# Editing a minibinder against an Acinetobacter pentapeptide repeat protein

A tyrosine stands in a loop just past a short hydrophobic strand, offering both an aromatic ring and backbone groups that can take hydrogen bonds. It belongs to the target, a pentapeptide repeat-containing protein from Acinetobacter. Every structure here is computed, and every verdict on binding comes from a predicted score for the interface, not from a measurement.

Target sequence: MTQKFEIKNRFTEEVLFTCDVPEGMESGMIARHAAEAAIAAGANLRDANLRDANLRDANLRDANLRDANLYGASLYGASLRDAKAAPLVVYGLRWDVIISGLGKMRIGCQEHAVADWKSFDDARITRMDSEALEFWNQHKSMLLNMCDSYVHPAEETGNDSE

Starting binder, a helical design of 90 residues: SRRAKRQFLDKYYSAQAKLKSSAAAVELMDKVSRFMAKTYKRLKRRVAAAGGRPSSAEERNRILAELFSLGRKEVDKQVPKLQEEERRRQ

This is the structural model for those sequences.
Amino acid sequence: MTQKFEIKNRFTEEVLFTCDVPEGMESGMIARHAAEAAIAAGANLRDANLRDANLRDANLRDANLRDANLYGASLYGASLRDAKAAPLVVYGLRWDVIISGLGKMRIGCQEHAVADWKSFDDARITRMDSEALEFWNQHKSMLLNMCDSYVHPAEETGNDSE
Amino acid sequence: SRRAKRQFLDKYYSAQAKLKSSAAAVELMDKVSRFMAKTYKRLKRRVAAAGGRPSSAEERNRILAELFSLGRKEVDKQVPKLQEEERRRQ
Repeated sequence: MTQKFEIKNRFTEEVLFTCDVPEGMESGMIARHAAEAAIAAGANLRDANLRDANLRDANLRDANLRDANLYGASLYGASLRDAKAAPLVVYGLRWDVIISGLGKMRIGCQEHAVADWKSFDDARITRMDSEALEFWNQHKSMLLNMCDSYVHPAEETGNDSE
Repeated sequence: SRRAKRQFLDKYYSAQAKLKSSAAAVELMDKVSRFMAKTYKRLKRRVAAAGGRPSSAEERNRILAELFSLGRKEVDKQVPKLQEEERRRQ
């Protein structure tokens, strides 16, 4: 019996890609298989919901990952060569951090413009979570340094020059 | 350039796969981000000293391409040190 797996748009839930899941495949490997199959088929993963996906060692070369939801996803060892607009995921912190490269950063359930993160005072941060201020004070220099460096160009209809 | 950033990202995620602890993963990013912040400032000063404008689109793209190339090298430098520290803690 052939299982199907669907990759959906994070905002609309429209199905972006459907693939067969090989018999006997471990459930933890299904998202990687589906993502690799989508890319091999030329599918566009812009806005894809890949939350919690185990993409360890995935071949994501040439993927368009602009605004994909990668919260909780594992990208250890993944290949993103020539991928478009791939986010930077910072691992090992109390909450996952996703730096979109599009001027947004997500920490846990809080997604805001980088400019807003820079402007938030202690009271605003504290209202997010009882442990948020300690986290922010400990990591904000690291996170904001990467936000300043990890930037994609504005949305475009063509490829960058080399 | 976009290619340099993607190559840095490939290197970063590959490095994270080689580390066994969340503490090492955090230390890697902390060391790399400090290096890149310092290096970015140095590269901007170099362009200004040569009479260029670091904020122009052309110069910014060249600075970022070099920055991410050096960032990849810094990841390569730090991973064996962090793996050795993990081993010593065992």

The tyrosine is target Y91, and the strand is target L88, V89 and V90. Each mutant is made from and compared with the incumbent, the best design up to that point. Edits always refer to the binder.

## R2E, Y12L and V26R

The mutant with R2E, Y12L and V26R is inferior to the start by the score. It reverses a charge and removes a ring on helix 1, and adds a charge to helix 2. Neither design docks with confidence, so contacts cannot explain the result.

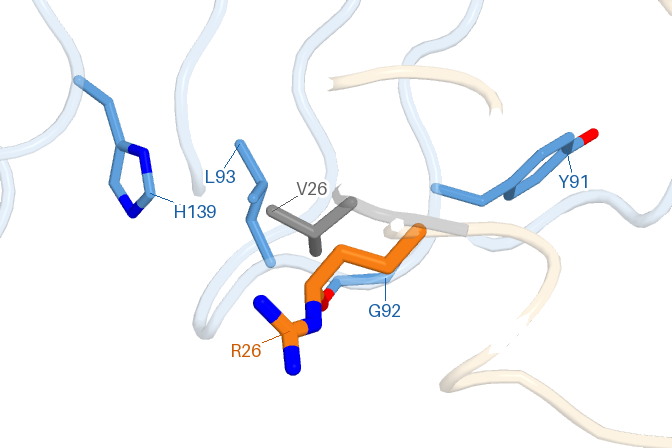
V26R near target Y91, G92, L93 and H139, with the old side chain in gray, the new one in orange and target residues in blue. In every panel, a dashed line is a polar contact in that particular model; only those that persist from model to model count as bonds in the text.

## R3Y and A17I

R3Y and A17I lower predicted affinity. Both make helix 1 more hydrophobic, one with an aromatic ring and the other with a branched side chain, but the binder still has no reliable placement.

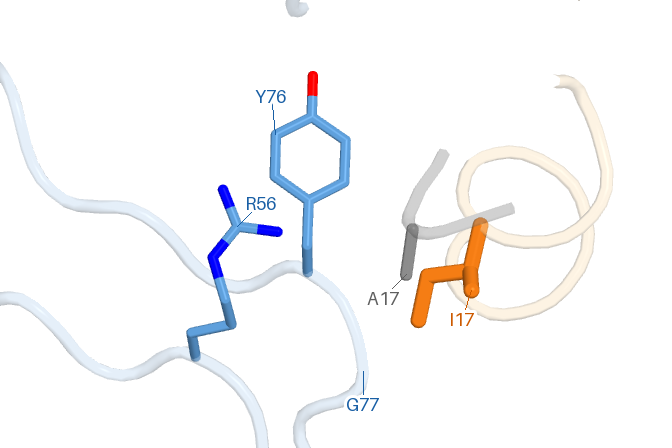
A17I with target R56, Y76 and G77.

## L9S, D10L and R60L

With L9S, D10L and R60L, predicted affinity is lower than for the start. Neighboring hydrophobic and polar positions on helix 1 trade character, and helix 3 loses a charge. The docking is too uncertain to suggest a cause.

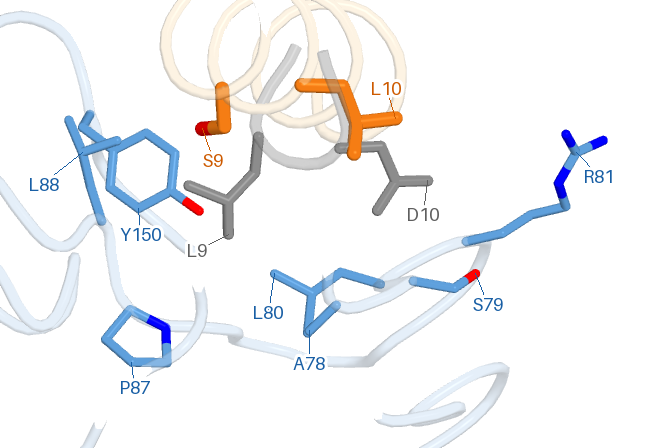
L9S and D10L beside target L80, R81, P87, L88 and Y150.

## F8M, A37L and F68L

Combining F8M, A37L and F68L gives an inferior score. Helices 1 and 3 each lose an aromatic ring while helix 2 gains bulk, and no dependable interface emerges.

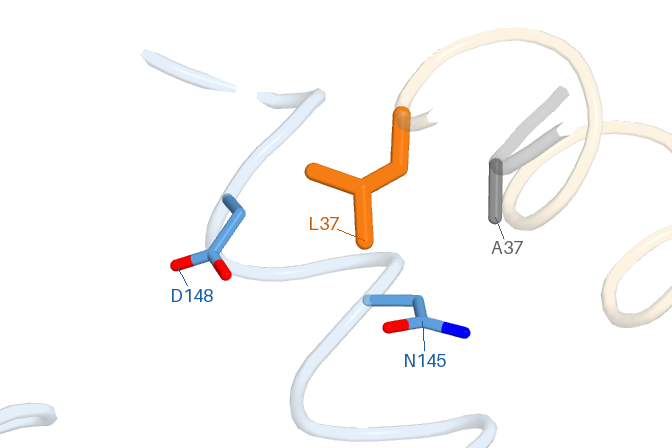
A37L next to target N145 and D148.

## Y13G, R60E and L67Y

Y13G, R60E and L67Y together reduce predicted affinity. Glycine removes a large side chain from helix 1 and tends to loosen helices, while the other edits alter charge and shape on helix 3. Without a trustworthy pose, their effects remain unclear.

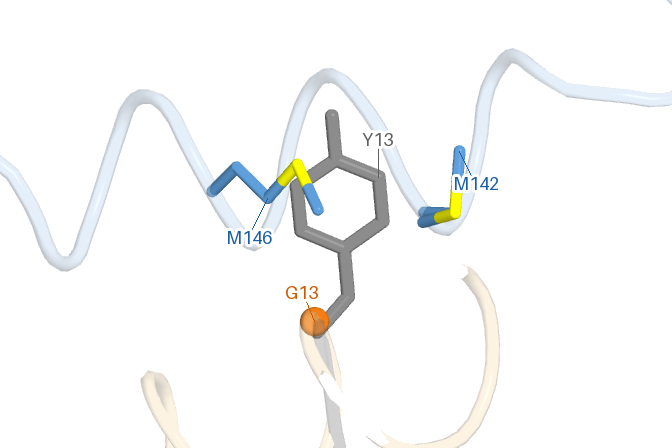
Y13G with target M142 and M146, the old binder overlaid on the new pose.

## D10H and L67Y

The D10H and L67Y mutant is inferior by the score, and the start remains the incumbent. Rings replace an acid on helix 1 and a leucine on helix 3, again with no reliable contacts to interpret.

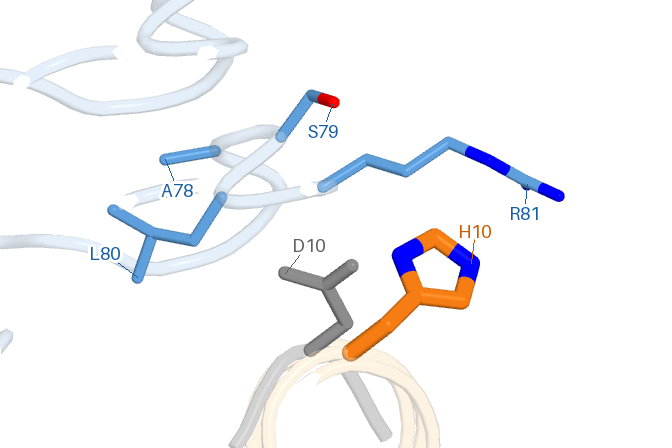
D10H near target A78, S79, L80 and R81.

## D10E and S22P

D10E and S22P make predicted affinity far higher, and this mutant becomes the incumbent. A binder that had no settled placement now has one. On helix 1, E10 lies against target L80 and hydrogen bonds to the backbone of target L80 and R81. On helix 2, P22 rests on target G92.

Glutamate reaches one carbon farther than aspartate, which may bring the target loop within range. Proline may steady the beginning of its helix while fitting against a glycine, which has no side chain in the way. The edits arrive together, so neither can take sole credit.

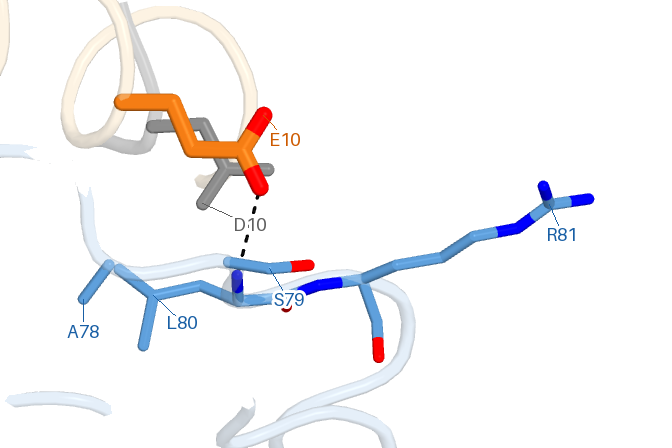
D10E near target A78, S79, L80 and R81.

## E10L, V26K and F68G

E10L, V26K and F68G leave the mutant far inferior by the score. The binder adopts another pose, and position 10 loses its hold on target L80 and R81. Binder V26 had packed against target G92 and L93, whereas K26 lies near the like charge of target R51. Binder G68 keeps none of the ring's contact with target S149 and Y150. Lost packing and repulsion could both contribute.

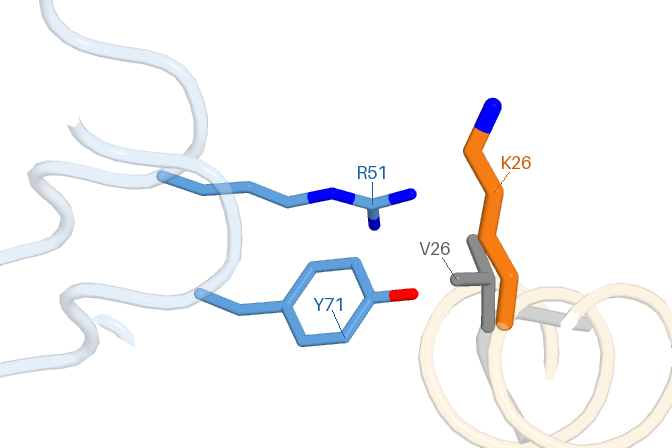
V26K with target R51 and Y71, the old binder overlaid on the new pose.

## K5R, L9T and P22N

After K5R, L9T and P22N, predicted affinity is far lower. Binder K5 had leaned on target Y150 and bonded to the V151 backbone, but arginine only grazes target V151 to P153. Binder L9 had nestled among target L80, L88 and Y150, and threonine swaps that packing for a hydrogen bond to Y150, probably a poor trade in a hydrophobic patch.

Binder N22 still meets target G92. Elsewhere, binder E10 loses part of its grip on the loop and binder L64 leaves target S149.

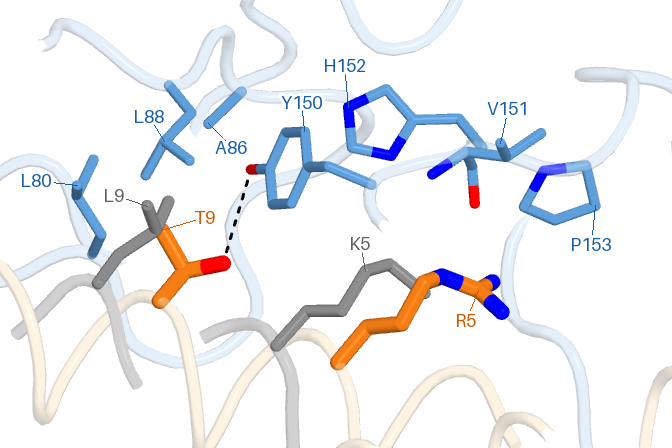
K5R and L9T among target L80, L88, Y150, V151, H152 and P153.

## L9M and F68I

The pair L9M and F68I is far inferior by the score. In the incumbent, L9 and F68 both touch target Y150, while the mutant has no credible pose. Both replacements are hydrophobic, which suggests that shape matters at one or both positions.

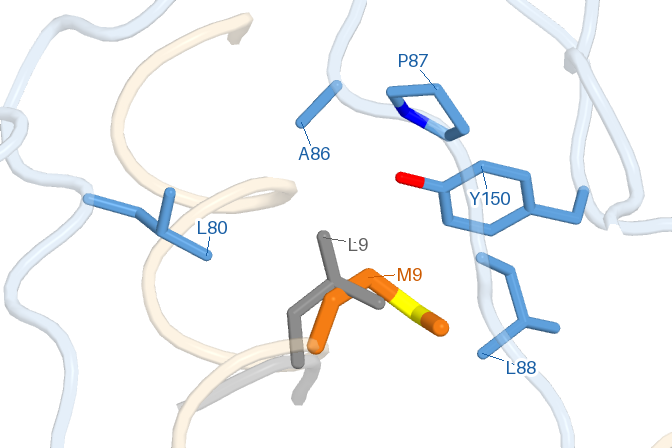
L9M with target L80, A86, P87, L88 and Y150, the mutant superimposed on the incumbent's pose.

## Y12I and L67Y

Y12I with L67Y sharply lowers predicted affinity. Binder Y12 had packed against target L88 and Y91 and bonded to the Y91 backbone, whereas binder L67 only brushed target S149. The docking now becomes uncertain. Isoleucine lacks both ring and hydroxyl, a plausible cause, though added bulk at position 67 may also hurt.

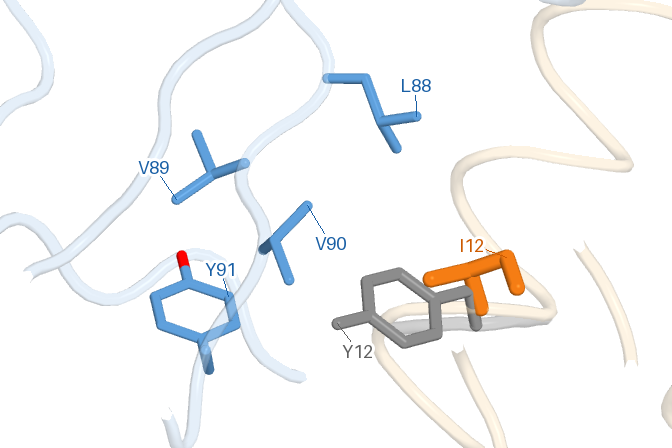
Y12I beside target L88, V89, V90 and Y91.

## L9M, Y12W and Y13F

The mutant carrying L9M, Y12W and Y13F scores far below the incumbent. Binder Y13 had sat among target L75, L80, V89 and Y91, with hydrogen bonds to the backbone of P87 and V89. Phenylalanine keeps the ring but lacks the hydroxyl suited to such bonds. No clear pose survives, and the larger W12 or the more flexible M9 could equally be responsible.

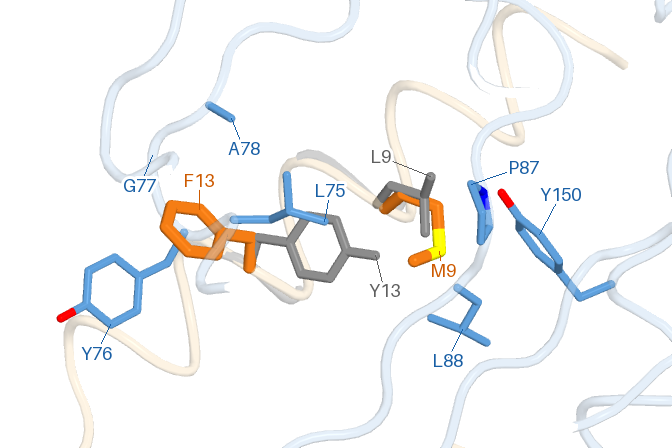
Y13F and L9M with target L75, Y76, P87, L88 and Y150, the mutant superimposed on the incumbent's pose.

## E10R and S33F

E10R and S33F leave predicted affinity about the same, and the incumbent stays. Binder R10 makes no lasting contact where glutamate held target L80 and R81. Binder S33 had touched target M142 and M146, and the larger F33 reaches L88, N145 and M146.

Binder K5 shifts from target Y150 and V151 to H152 and P153, binder S1 gains target P153, and binder F8 loses target M146. Either the E10 bonds are dispensable or the new contacts compensate.

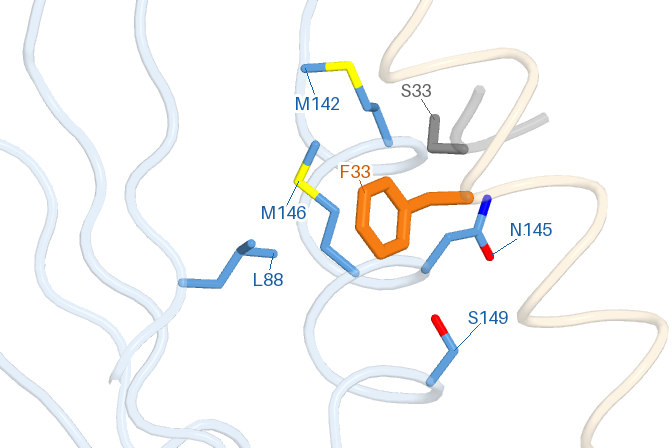
S33F among target L88, M142, N145, M146 and S149.

## R2E, M29E and A49R

R2E, M29E and A49R score about level with the incumbent and are not kept. The pose changes, however. Binder M29 had packed against target V90, M142 and M146, while E29 meets target R51 and hydrogen bonds to N69. Binder position 2 leaves target E156 for a salt bridge with target R46, close to the like charges of D67 and E155. Position 49 stays off the interface. Given the move, the tie does not show that the methionine patch accepts an acid.

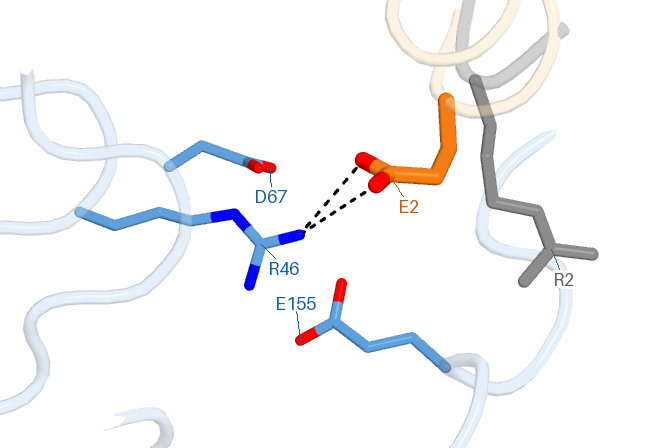
R2E with target R46, D67 and E155, the old binder overlaid on the new pose.

## Y13W and P22S

With Y13W and P22S, predicted affinity is far lower. The binder no longer docks convincingly. Tryptophan may fit poorly where tyrosine bonded to target P87 and V89, and the return to serine removes the rigid ring that rested on target G92. Either could account for the loss.

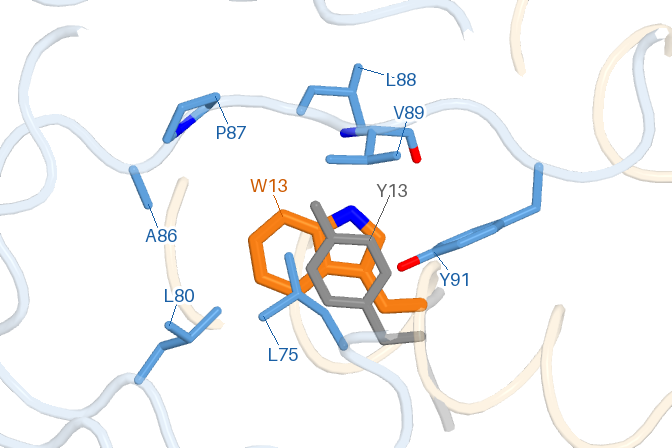
Y13W with target L75, L80, P87, V89 and Y91, the mutant superimposed on the incumbent's pose.

## Q16V and S33L

Q16V plus S33L is far inferior by the score. Binder Q16 had lain against target Y91, and S33 against target M142 and M146, but the mutant has no reliable placement. Phenylalanine was tolerated at position 33, so size alone is an unlikely explanation. Valine's shorter reach and weaker helix preference may matter, though Q16V is not tested alone.

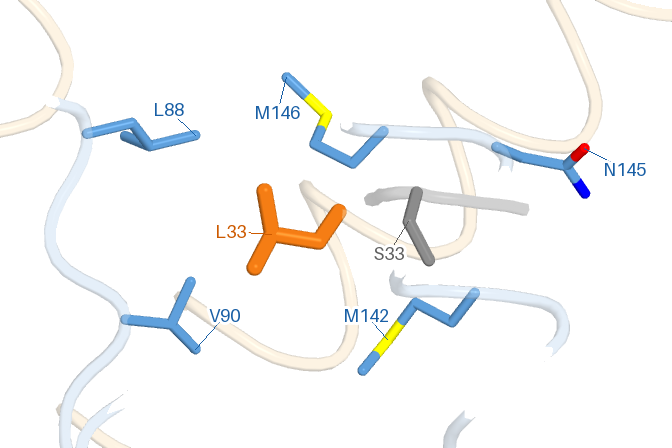
S33L among target L88, V90, M142, N145 and M146.

## S1A, R2E and A17S

S1A, R2E and A17S yield a mutant that is superior by the score and becomes the incumbent. Binder R2 had touched target E156, whereas E2 hydrogen bonds to target H152 and packs against H152 and P153. Position 1 still has no steady partner, and position 17 keeps its contact with target Y76. The new E2 contacts are a plausible source of the gain, but no mutant isolates them.

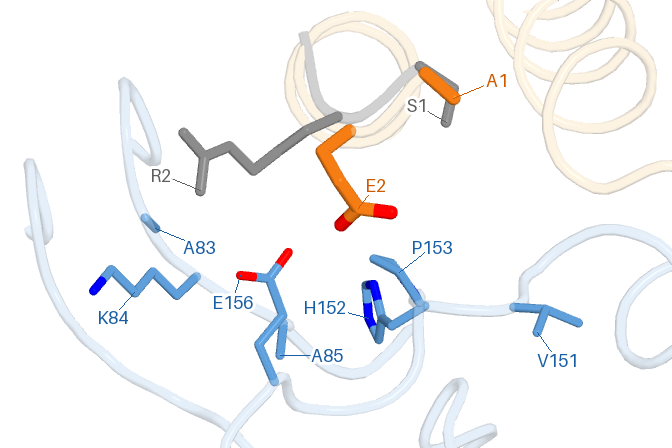
R2E and S1A near target A83, V151, H152, P153 and E156.

## R6V, Y40K and F68I

R6V, Y40K and F68I leave predicted affinity essentially unchanged and are not carried forward. Binder R6 had formed a salt bridge with target D82 and bonded to the A83 backbone, while V6 packs against target L80. Position 40 trades contact with target S149 for a bond to the D148 backbone, and binder I68 only skims target S149 and Y150.

Binder E2 loses its bond to target H152 and its contact with P153. Binder K5, F8 and M36 gain packing with target H152, L88 and S149 respectively, which may offset the losses. The tolerance of F68I here casts suspicion on L9M in their earlier pairing.

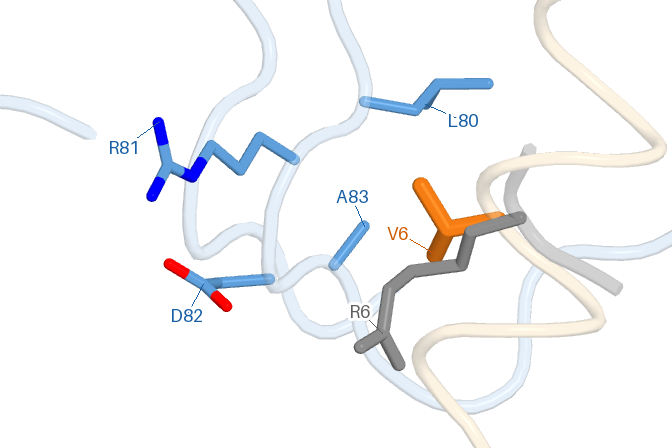
R6V beside target L80, R81, D82 and A83.

## The design with S1A, R2E, D10E, A17S and S22P

The best design overall carries these five edits. It has a confidently modelled interface and is far superior to the start by the score.

Final sequence: AERAKRQFLEKYYSAQSKLKSPAAAVELMDKVSRFMAKTYKRLKRRVAAAGGRPSSAEERNRILAELFSLGRKEVDKQVPKLQEEERRRQ

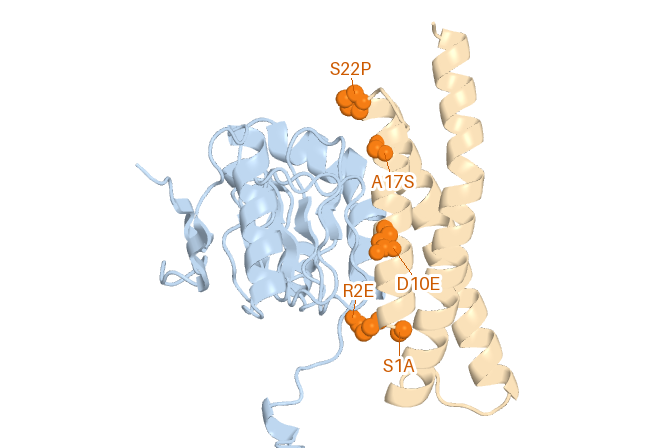
The whole final complex, with the target in pale blue, the binder in pale orange and side chains that differ from the start as orange spheres.

## What the target wants from a binder

The predictions favor a first helix that combines hydrophobic packing with hydrogen bonds to the target's backbone. Leucine at binder position 9 fits among target L80, L88 and Y150. Tyrosines at 12 and 13 cover the strand and bond to the backbone of target P87, V89 and Y91, while glutamine at 16 lies against target Y76 and Y91. Charged binder residues line the edge: E2 at target H152, K5 at V151, R6 at D82 and E10 at L80 and R81. Of these, R6 and E10 appear replaceable alongside other edits.

On helix 2, the favored design sets proline at 22 and valine at 26 against target G92, and methionine at 29 against target V90, M142 and M146. Binder L64 and F68 add hydrophobic support around target S149.

Because every mutant combines edits, the cautions are inferences. The predictions argue against a polar residue or methionine at binder position 9, replacing either tyrosine at 12 or 13 even with another aromatic, losing P22, putting a positive charge at 26 or tyrosine at 67, and pairing Q16V with S33L.